# Side-chain swaps in a nanobody against a GIY-YIG nuclease

The target was a GIY-YIG nuclease from Pseudomonadota, possibly a single domain of the full protein.

Target sequence: MKRQPTVYILASKGNGTLYTGVTSDLVKRVWQHREELAEGFTKKYSVKTLVWFEQHSTMETAITSEKLIKNWKRAWKIRLIKESNPEWRDLYQEIL

Starting nanobody (VHH): EVQLVESGGGLVQAGGSLRLSCVASGITKPILAWAWYRQPPGNERDWVATILDDDTQYADSVKGRFTVSRDNAKNTLYLQMNSLEPEDTATYYCWDNSRRIWGQGTLVTVSS

Co-folded model of the target and the binder:
């Protein structure tokens, strides 16, 4: 897929622990999480499955959206995920 | 094309109240998540409040003083601002998170 600013959500499992991030290279970033090469929260809690993403045309809008979503209540993040991915599928293969 | 237009800003004395509006045009479905942001003079744009359906979240600095609400029939988002302080002086912006668009902003000045 084309490199674009992207907001994404990782999960440890269906309805599991969630992590919100932003990147300019989604494939590389998700690969790093899947290989547990990124230190911190996602490695500690095995939060590595891509369950939601949204591409943006600018990094400015991606960062704005990521900061907003990161501070959402858990229920709002779950609703966002289930709207497009009700089965909590691993979306990694779809972005390759 | 969807557009957001804010209004209701102006000059108000500390302790006073204002009600801001953001009207969305060109939409066929209600906006899922709307947010208010503000940009104080010479500073970055800061998050103020978000509404998703009828549920809300607020920045700590405005809790208890500001209330966000919406009227889907009018495609309008509101921000009721009470007990205004000089630190609330800013340009206030409306943000549609799904469409990633801003309004033009409306200036609120709170004098002491």
């Amino acid at each position: 897929m084309k490199r674009q600013p992207t907001v994404y959500i990782l999960a440890s499992k269906g309805n599991g622990t969630l992590y919100t991030g932003v990147t300019s290279d989604l494939v590389k970033r998700v690969w790093q999480h899947r290989e547990e090469l990124a230190e911190g929260f996602t490695k500690k809690y095995s939060v590595k499955t891509l369950v939601w993403f949204e591409q943006h045309s600018t990094m400015e809008t991606a960062i704005t959206s990521e900061k907003l979503i990161k501070n959402w209540k858990r229920a709002w993040k779950i609703r966002l995920i289930k709207e497009s991915n009700p089965e909590w599928r691993d979306l990694y293969q779809e972005i390759l | 094309e969807v557009q957001l237009v804010e209004s209701g800003g102006g000059l108000v004395q500390a302790g006073g109240s204002l009600r801001l509006s953001c009207v969305a045009s060109g939409i066929t479905k209600p906006i899922l998540a709307w947010a208010w942001y503000r940009q104080p003079p010479g500073n970055e744009r800061d998050w103020v409040a978000t509404i998703l359906d009828d549920d809300t979240q607020y920045a700590d600095s405005v809790k208890g003083r500001f209330t966000v609400s919406r009227d889907n029939a009018k495609n309008t988002l509101y921000l009721q601002m009470n007990s205004l302080e000089p630190e609330d002086t800013a340009t206030y912006y409306c943000w549609d998170n799904s469409r990633r668009i801003w309004g033009q902003g409306t200036l609120v000045t709170v004098s002491s």

The site covered target helix residues between T61 and N71 and between W76 and E83, the intervening loop residues W72 and K73, and a strand-and-loop edge from E54 to H56. Numbering runs sequentially along each chain and follows no antibody scheme.

All structures and binding effects here were computed, with nothing measured at the bench. Each mutant was built on, and compared with, the baseline, meaning the best design up to that point.

## N97->R

Binder N97, in CDR3, hydrogen-bonded to target S65 and rested against L68. With R in its place, binding was likely to be poorer by the prediction, and the baseline stayed. The mutant could not be placed reliably. A long, charged side chain probably suited the greasy surface around target L68 badly.

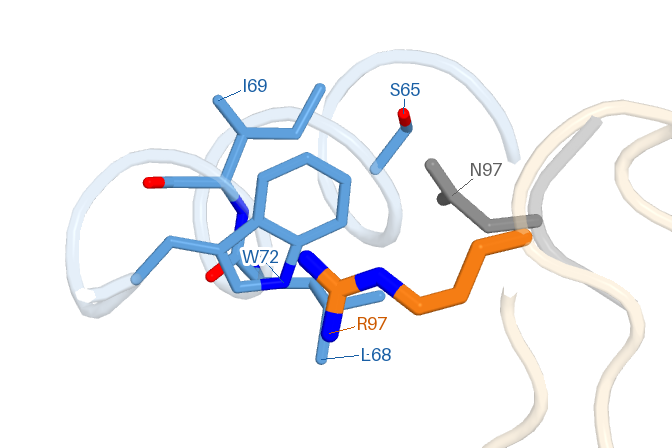
N97->R laid onto the earlier design's pose, with the old side chain gray, the new one orange, and target S65, L68, I69 and W72 blue. Each close-up shows one of several predicted models, with close polar atoms joined by dashes; a bond that most other predictions lack is treated as absent in the text.

## L52->Y

Binder L52, in CDR2, lay against target W72, W76 and R79. The swap appeared inconsequential for predicted binding and was not kept. Y52 met the same residues, while binder W47 lost target L68 and binder Q57 lost its hydrogen bond to the K73 backbone. Those losses may have offset any benefit from the ring.

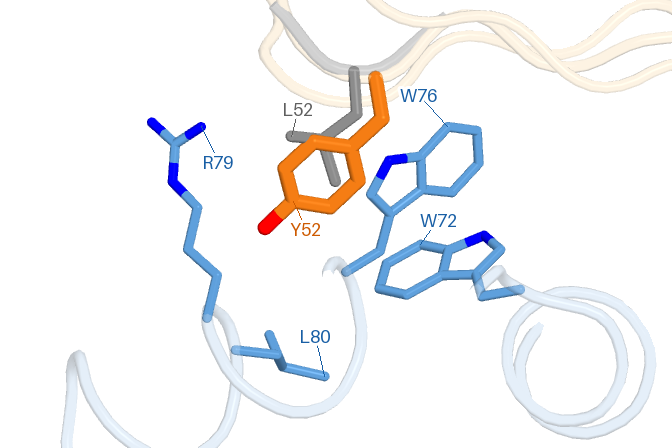
L52->Y beside target W72, W76, R79 and L80.

## N97->F and S98->K

In CDR3, binder N97 contacted target S65 and L68, and binder S98 only grazed E54. With both swaps, the binder was predicted to grip the target better, and this mutant became the baseline.

F97 gave up the hydrogen bond but nestled among target S65, L68, I69, W72 and L80. K98 merely brushed E54 and E83, and binder W47 lost L68. Filling a hydrophobic hollow was a plausible explanation, though the pairing left each swap's share unknown.

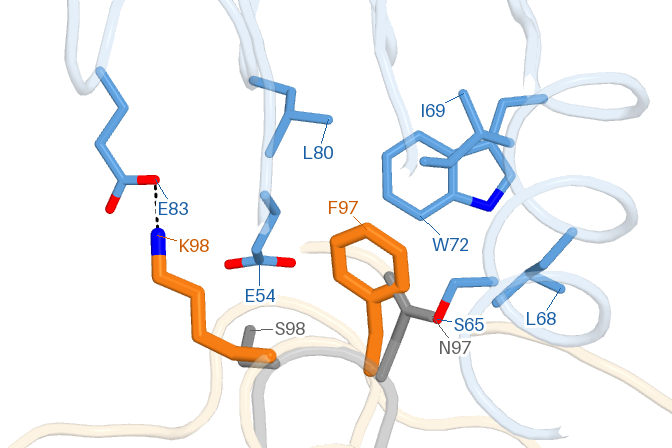
N97->F and S98->K with target E54, S65, L68, I69, W72, L80 and E83.

## L32->K

Binder L32, in CDR1, made only glancing contact with target R79 and E83. The K32 mutant brought no predicted gain or loss and was set aside.

The lysine sat near the like charge of target R79. Binder Y37 gained a hydrogen bond to the T64 backbone, and binder W47 and T50 picked up N71 and L68 respectively, but binder L52 lost W72. Repulsion and the lost contact may have cancelled the additions.

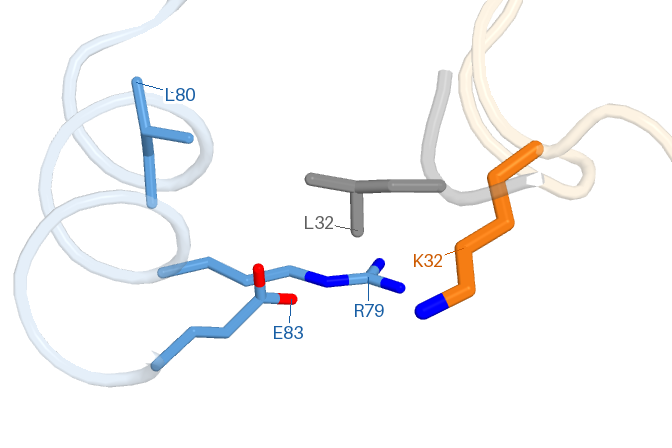
L32->K near target R79, L80 and E83.

## F97->L

Binder F97 occupied the hollow lined by target S65, L68, I69, W72 and L80. Put simply, leucine was expected to make the binder stick less tightly, so F97 stayed. No dependable pose emerged. Hydrophobicity alone seemed insufficient, and the ring's size and flat shape probably mattered.

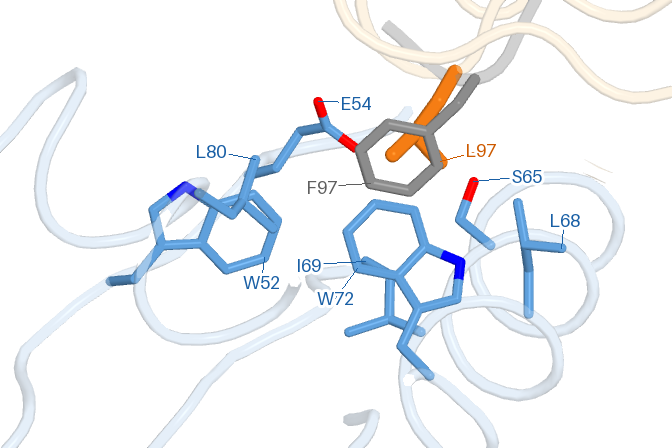
F97->L among the target's W52, E54, S65, L68, I69, W72 and L80.

## D55->A

Binder D55, in CDR2, formed a salt bridge with target K73 and both hydrogen-bonded to and leaned on W76. With alanine there, predicted binding was far poorer, and the swap was rejected. The complex had no trustworthy arrangement. A methyl group can neither pair with lysine nor accept a hydrogen bond, which likely explained the drop.

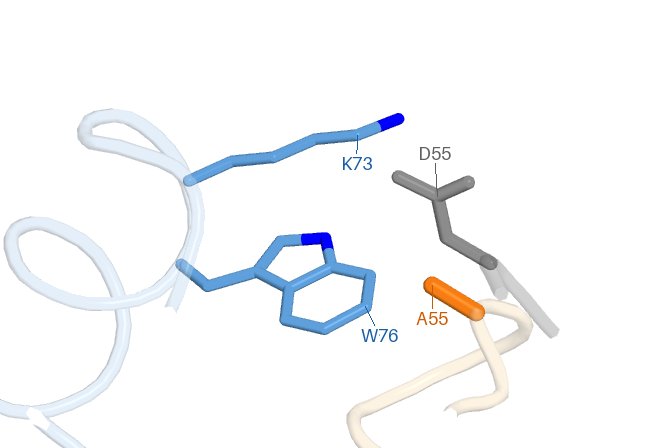
D55->A next to target K73 and W76.

## L52->Y on the F97/K98 baseline

Binder L52 still lay across target W72, W76 and R79. The swap appeared beneficial to predicted binding and entered the baseline.

Y52 kept those partners, binder D55 added packing against target K73, and the earlier losses did not recur. An aromatic ring can suit tryptophan and arginine neighbours, but the same swap had been neutral before, so its value apparently depended on the CDR3 changes.

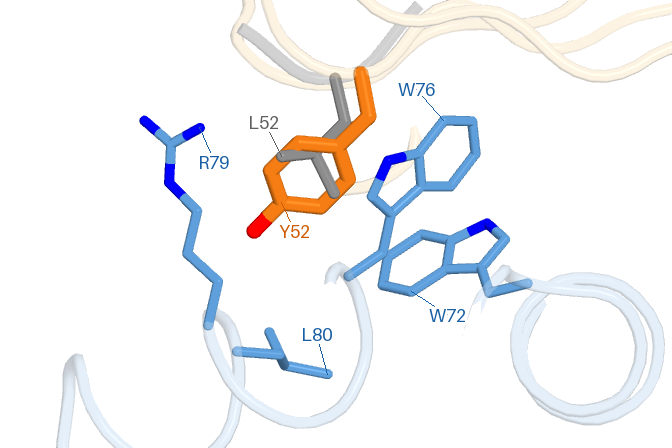
L52->Y against target W72, W76, R79 and L80.

## A35->T and D55->L

Binder A35, in CDR1, scarcely reached target L68, while binder D55 engaged K73 and W76. With these swaps, the binder was computed to grip far worse, and neither was kept. Its placement was uncertain. Losing the carboxylate could have been enough, given the alanine result, but T35 was never tested alone.

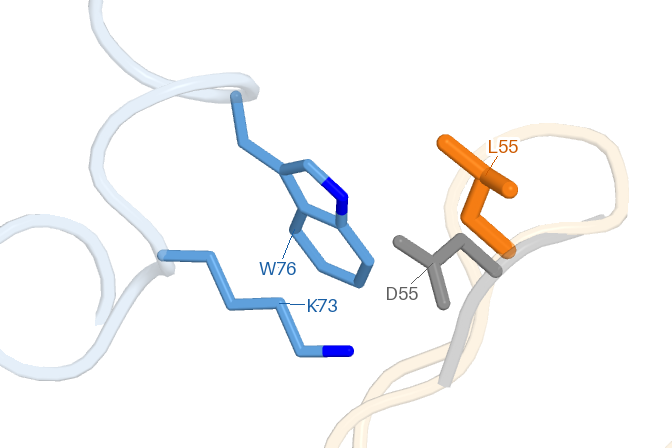
The D55->L swap with target K73 and W76.

## T50->F

Binder T50, in CDR2, sat against target W76. The F50 mutant was dropped, with much weaker predicted binding. It yielded no reliable pose. A phenyl ring may have been too bulky for the space that threonine occupied beside the tryptophan.

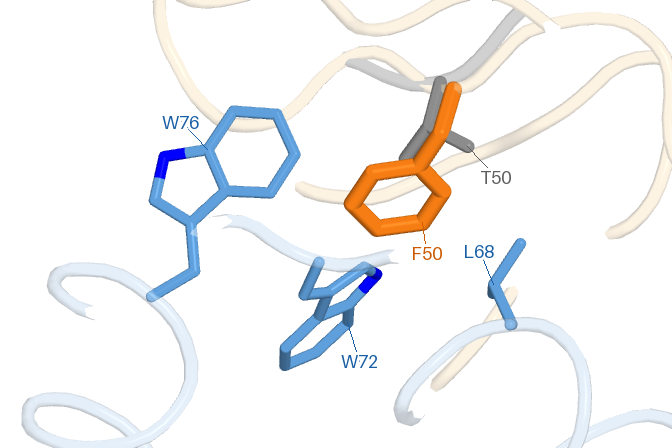
T50->F near target L68, W72 and W76.

## R100->S

Binder R100, in CDR3, touched target E54, H56 and T61 and formed a salt bridge with E54. In short, serine was predicted to leave the binder sticking much as before, and R100 was retained. S100 hydrogen-bonded to target H56 and still touched T61. Either the salt bridge contributed little or the new bond compensated.

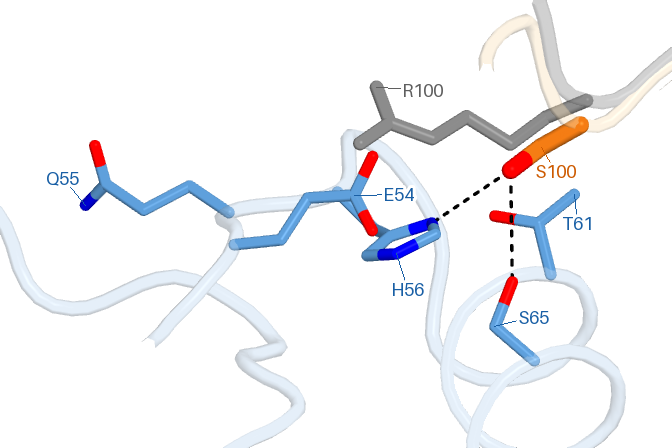
R100->S with target E54, Q55, H56, T61 and S65.

## Y52->D

Binder Y52 covered target W72, W76 and R79. With aspartate substituted, binding was expected to be far poorer, so Y52 stayed. No convincing complex was found. Despite the nearby arginine, this position seemed to need the nonpolar surface that both leucine and tyrosine offered the tryptophans.

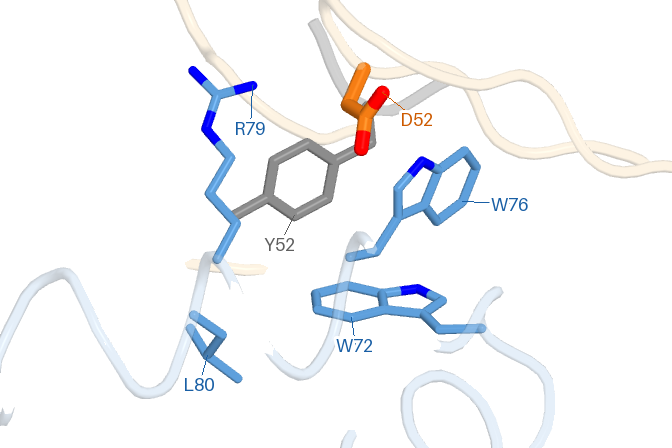
Y52->D laid onto the earlier design's pose, beside target W72, W76, R79 and L80.

## R99->H

Binder R99, in CDR3, had no consistent contact with the target. The swap appeared immaterial to predicted binding and was not adopted. H99 found no steady partner either, which probably explained the tolerance. Binder Q57 lost its hydrogen bond to the target K73 backbone without evident cost.

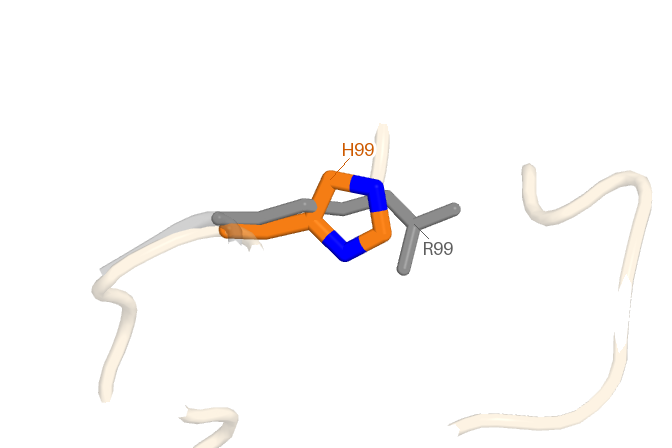
R99->H, with no target residue close enough to draw.

## D53->S

Binder D53, in CDR2, lay against target R79 in a salt bridge. With serine, the binder was modelled to grip worse, and D53 remained. S53 hardly reached the arginine, suggesting that the charge pair had been useful.

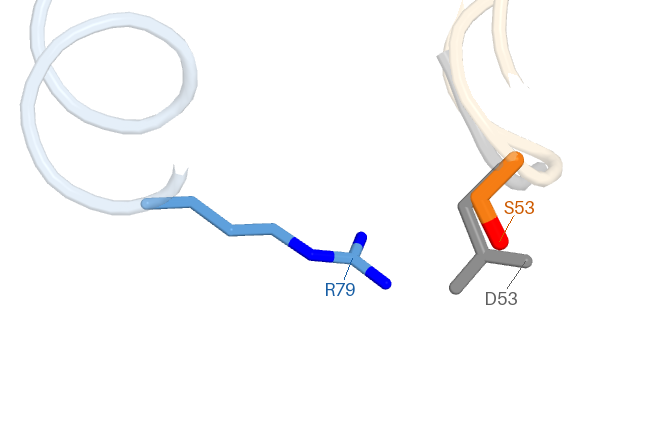
D53->S beside target R79.

## D55->H

Binder D55 packed against target K73 and W76, salt-bridging the first and hydrogen-bonding the second. The H55 mutant was discarded, its predicted binding far weaker. It lacked a credible pose. Histidine can form hydrogen bonds, but it is larger and offers the lysine no negative charge.

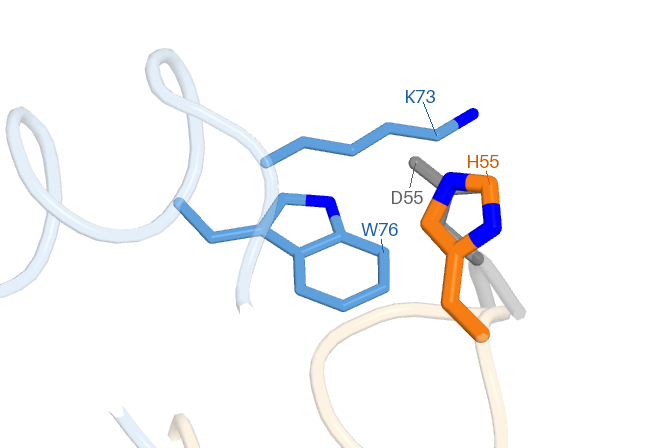
D55->H with target K73 and W76.

## D55->S

This swap again replaced the binder aspartate that held target K73 and W76. Put simply, serine was predicted to make the binder stick far less tightly, and D55 stayed. The pose was again unresolved. Small, greasy, aromatic and polar replacements had all fared badly, pointing to the carboxylate as the likely requirement.

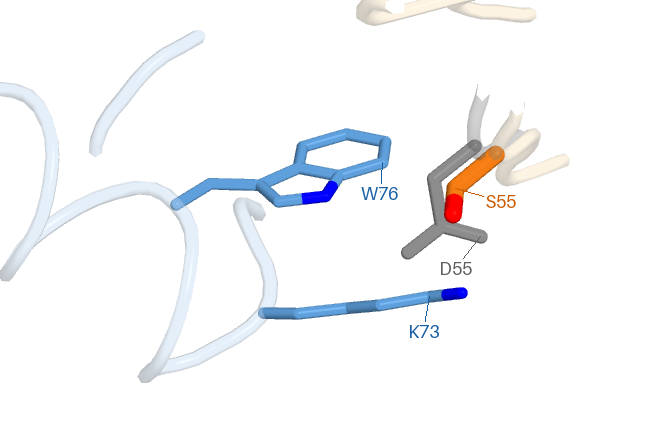
D55->S facing target K73 and W76.

## L32->K on the Y52 baseline

Binder L32 now just skimmed target R79. With lysine there, binding was likely to be better by the prediction, and the swap joined the baseline.

K32 formed a salt bridge with target E83, although binder D55 lost its packing on K73. In the earlier, neutral attempt, the lysine had sat near R79 instead. Y52 was the only sequence difference between the attempts, so it may have helped K32 reach the acid.

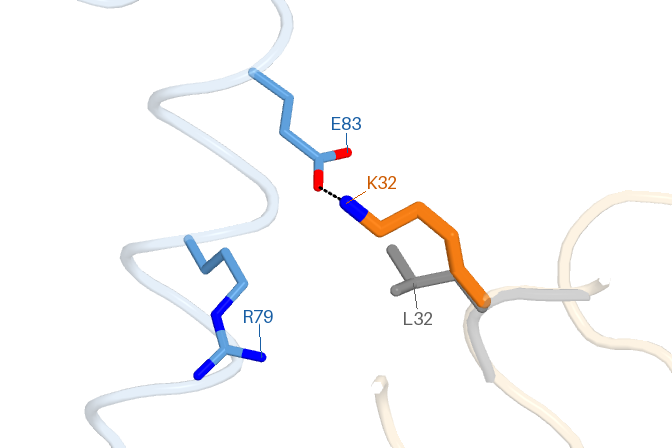
L32->K with target R79 and E83.

## A33->V

Binder A33, in CDR1, was only lightly in touch with target W72. The swap appeared beneficial to predicted binding and was kept. V33 packed against W72, and binder W47 regained target L68. The extra methyl groups probably closed a small gap beside the tryptophan.

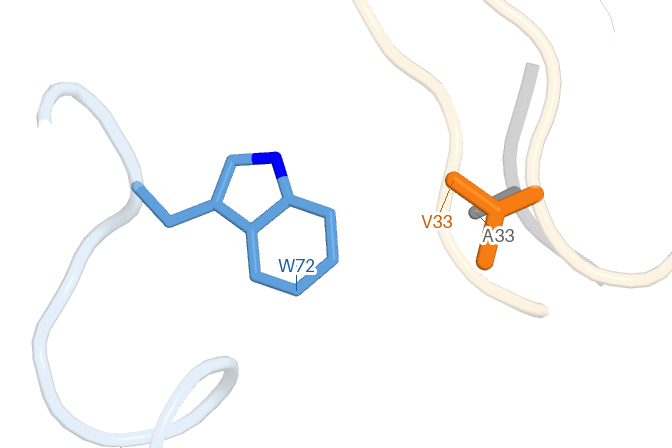
A33->V beside target W72.

## The resulting design

The best design carried L32->K, A33->V, L52->Y, N97->F and S98->K. Its predicted binding was far better than that of the start, and its interface was modelled with confidence.

Final sequence: EVQLVESGGGLVQAGGSLRLSCVASGITKPIKVWAWYRQPPGNERDWVATIYDDDTQYADSVKGRFTVSRDNAKNTLYLQMNSLEPEDTATYYCWDFKRRIWGQGTLVTVSS

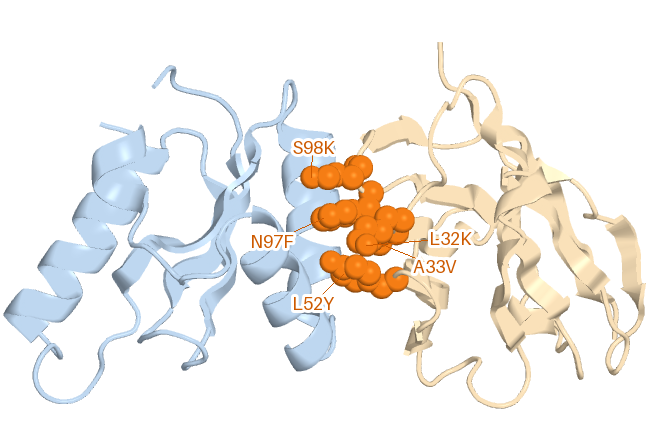
The whole final complex, with the target pale blue, the binder pale orange, and side chains that differ from the start as orange spheres.

## What this target wants

The predictions favored nonpolar cover around target W72 and W76. That meant binder F97 in the hollow by I69 and L80, V33 against W72, and Y52 across both tryptophans. In the final model, Y52 also hydrogen-bonded to target E83.

Around that core they favored matched charges: binder D55 with target K73, D53 with R79, and K32 with E83. D55 tolerated none of the replacements tried. Y52 and K32 helped only after other swaps were in place, so a neutral swap can merit retesting.

Binder T56 and Q57 hydrogen-bonded to the target around K73, and W47, W95 and W102 lay along the helix bearing T64 and L68, but none of these was varied. Binder positions 99 and 100 each tolerated the swap tried.

The predictions argued against removing the acid at binder position 53 or 55, placing an acid at 52, putting a bulky ring at 50, or using arginine or leucine at 97.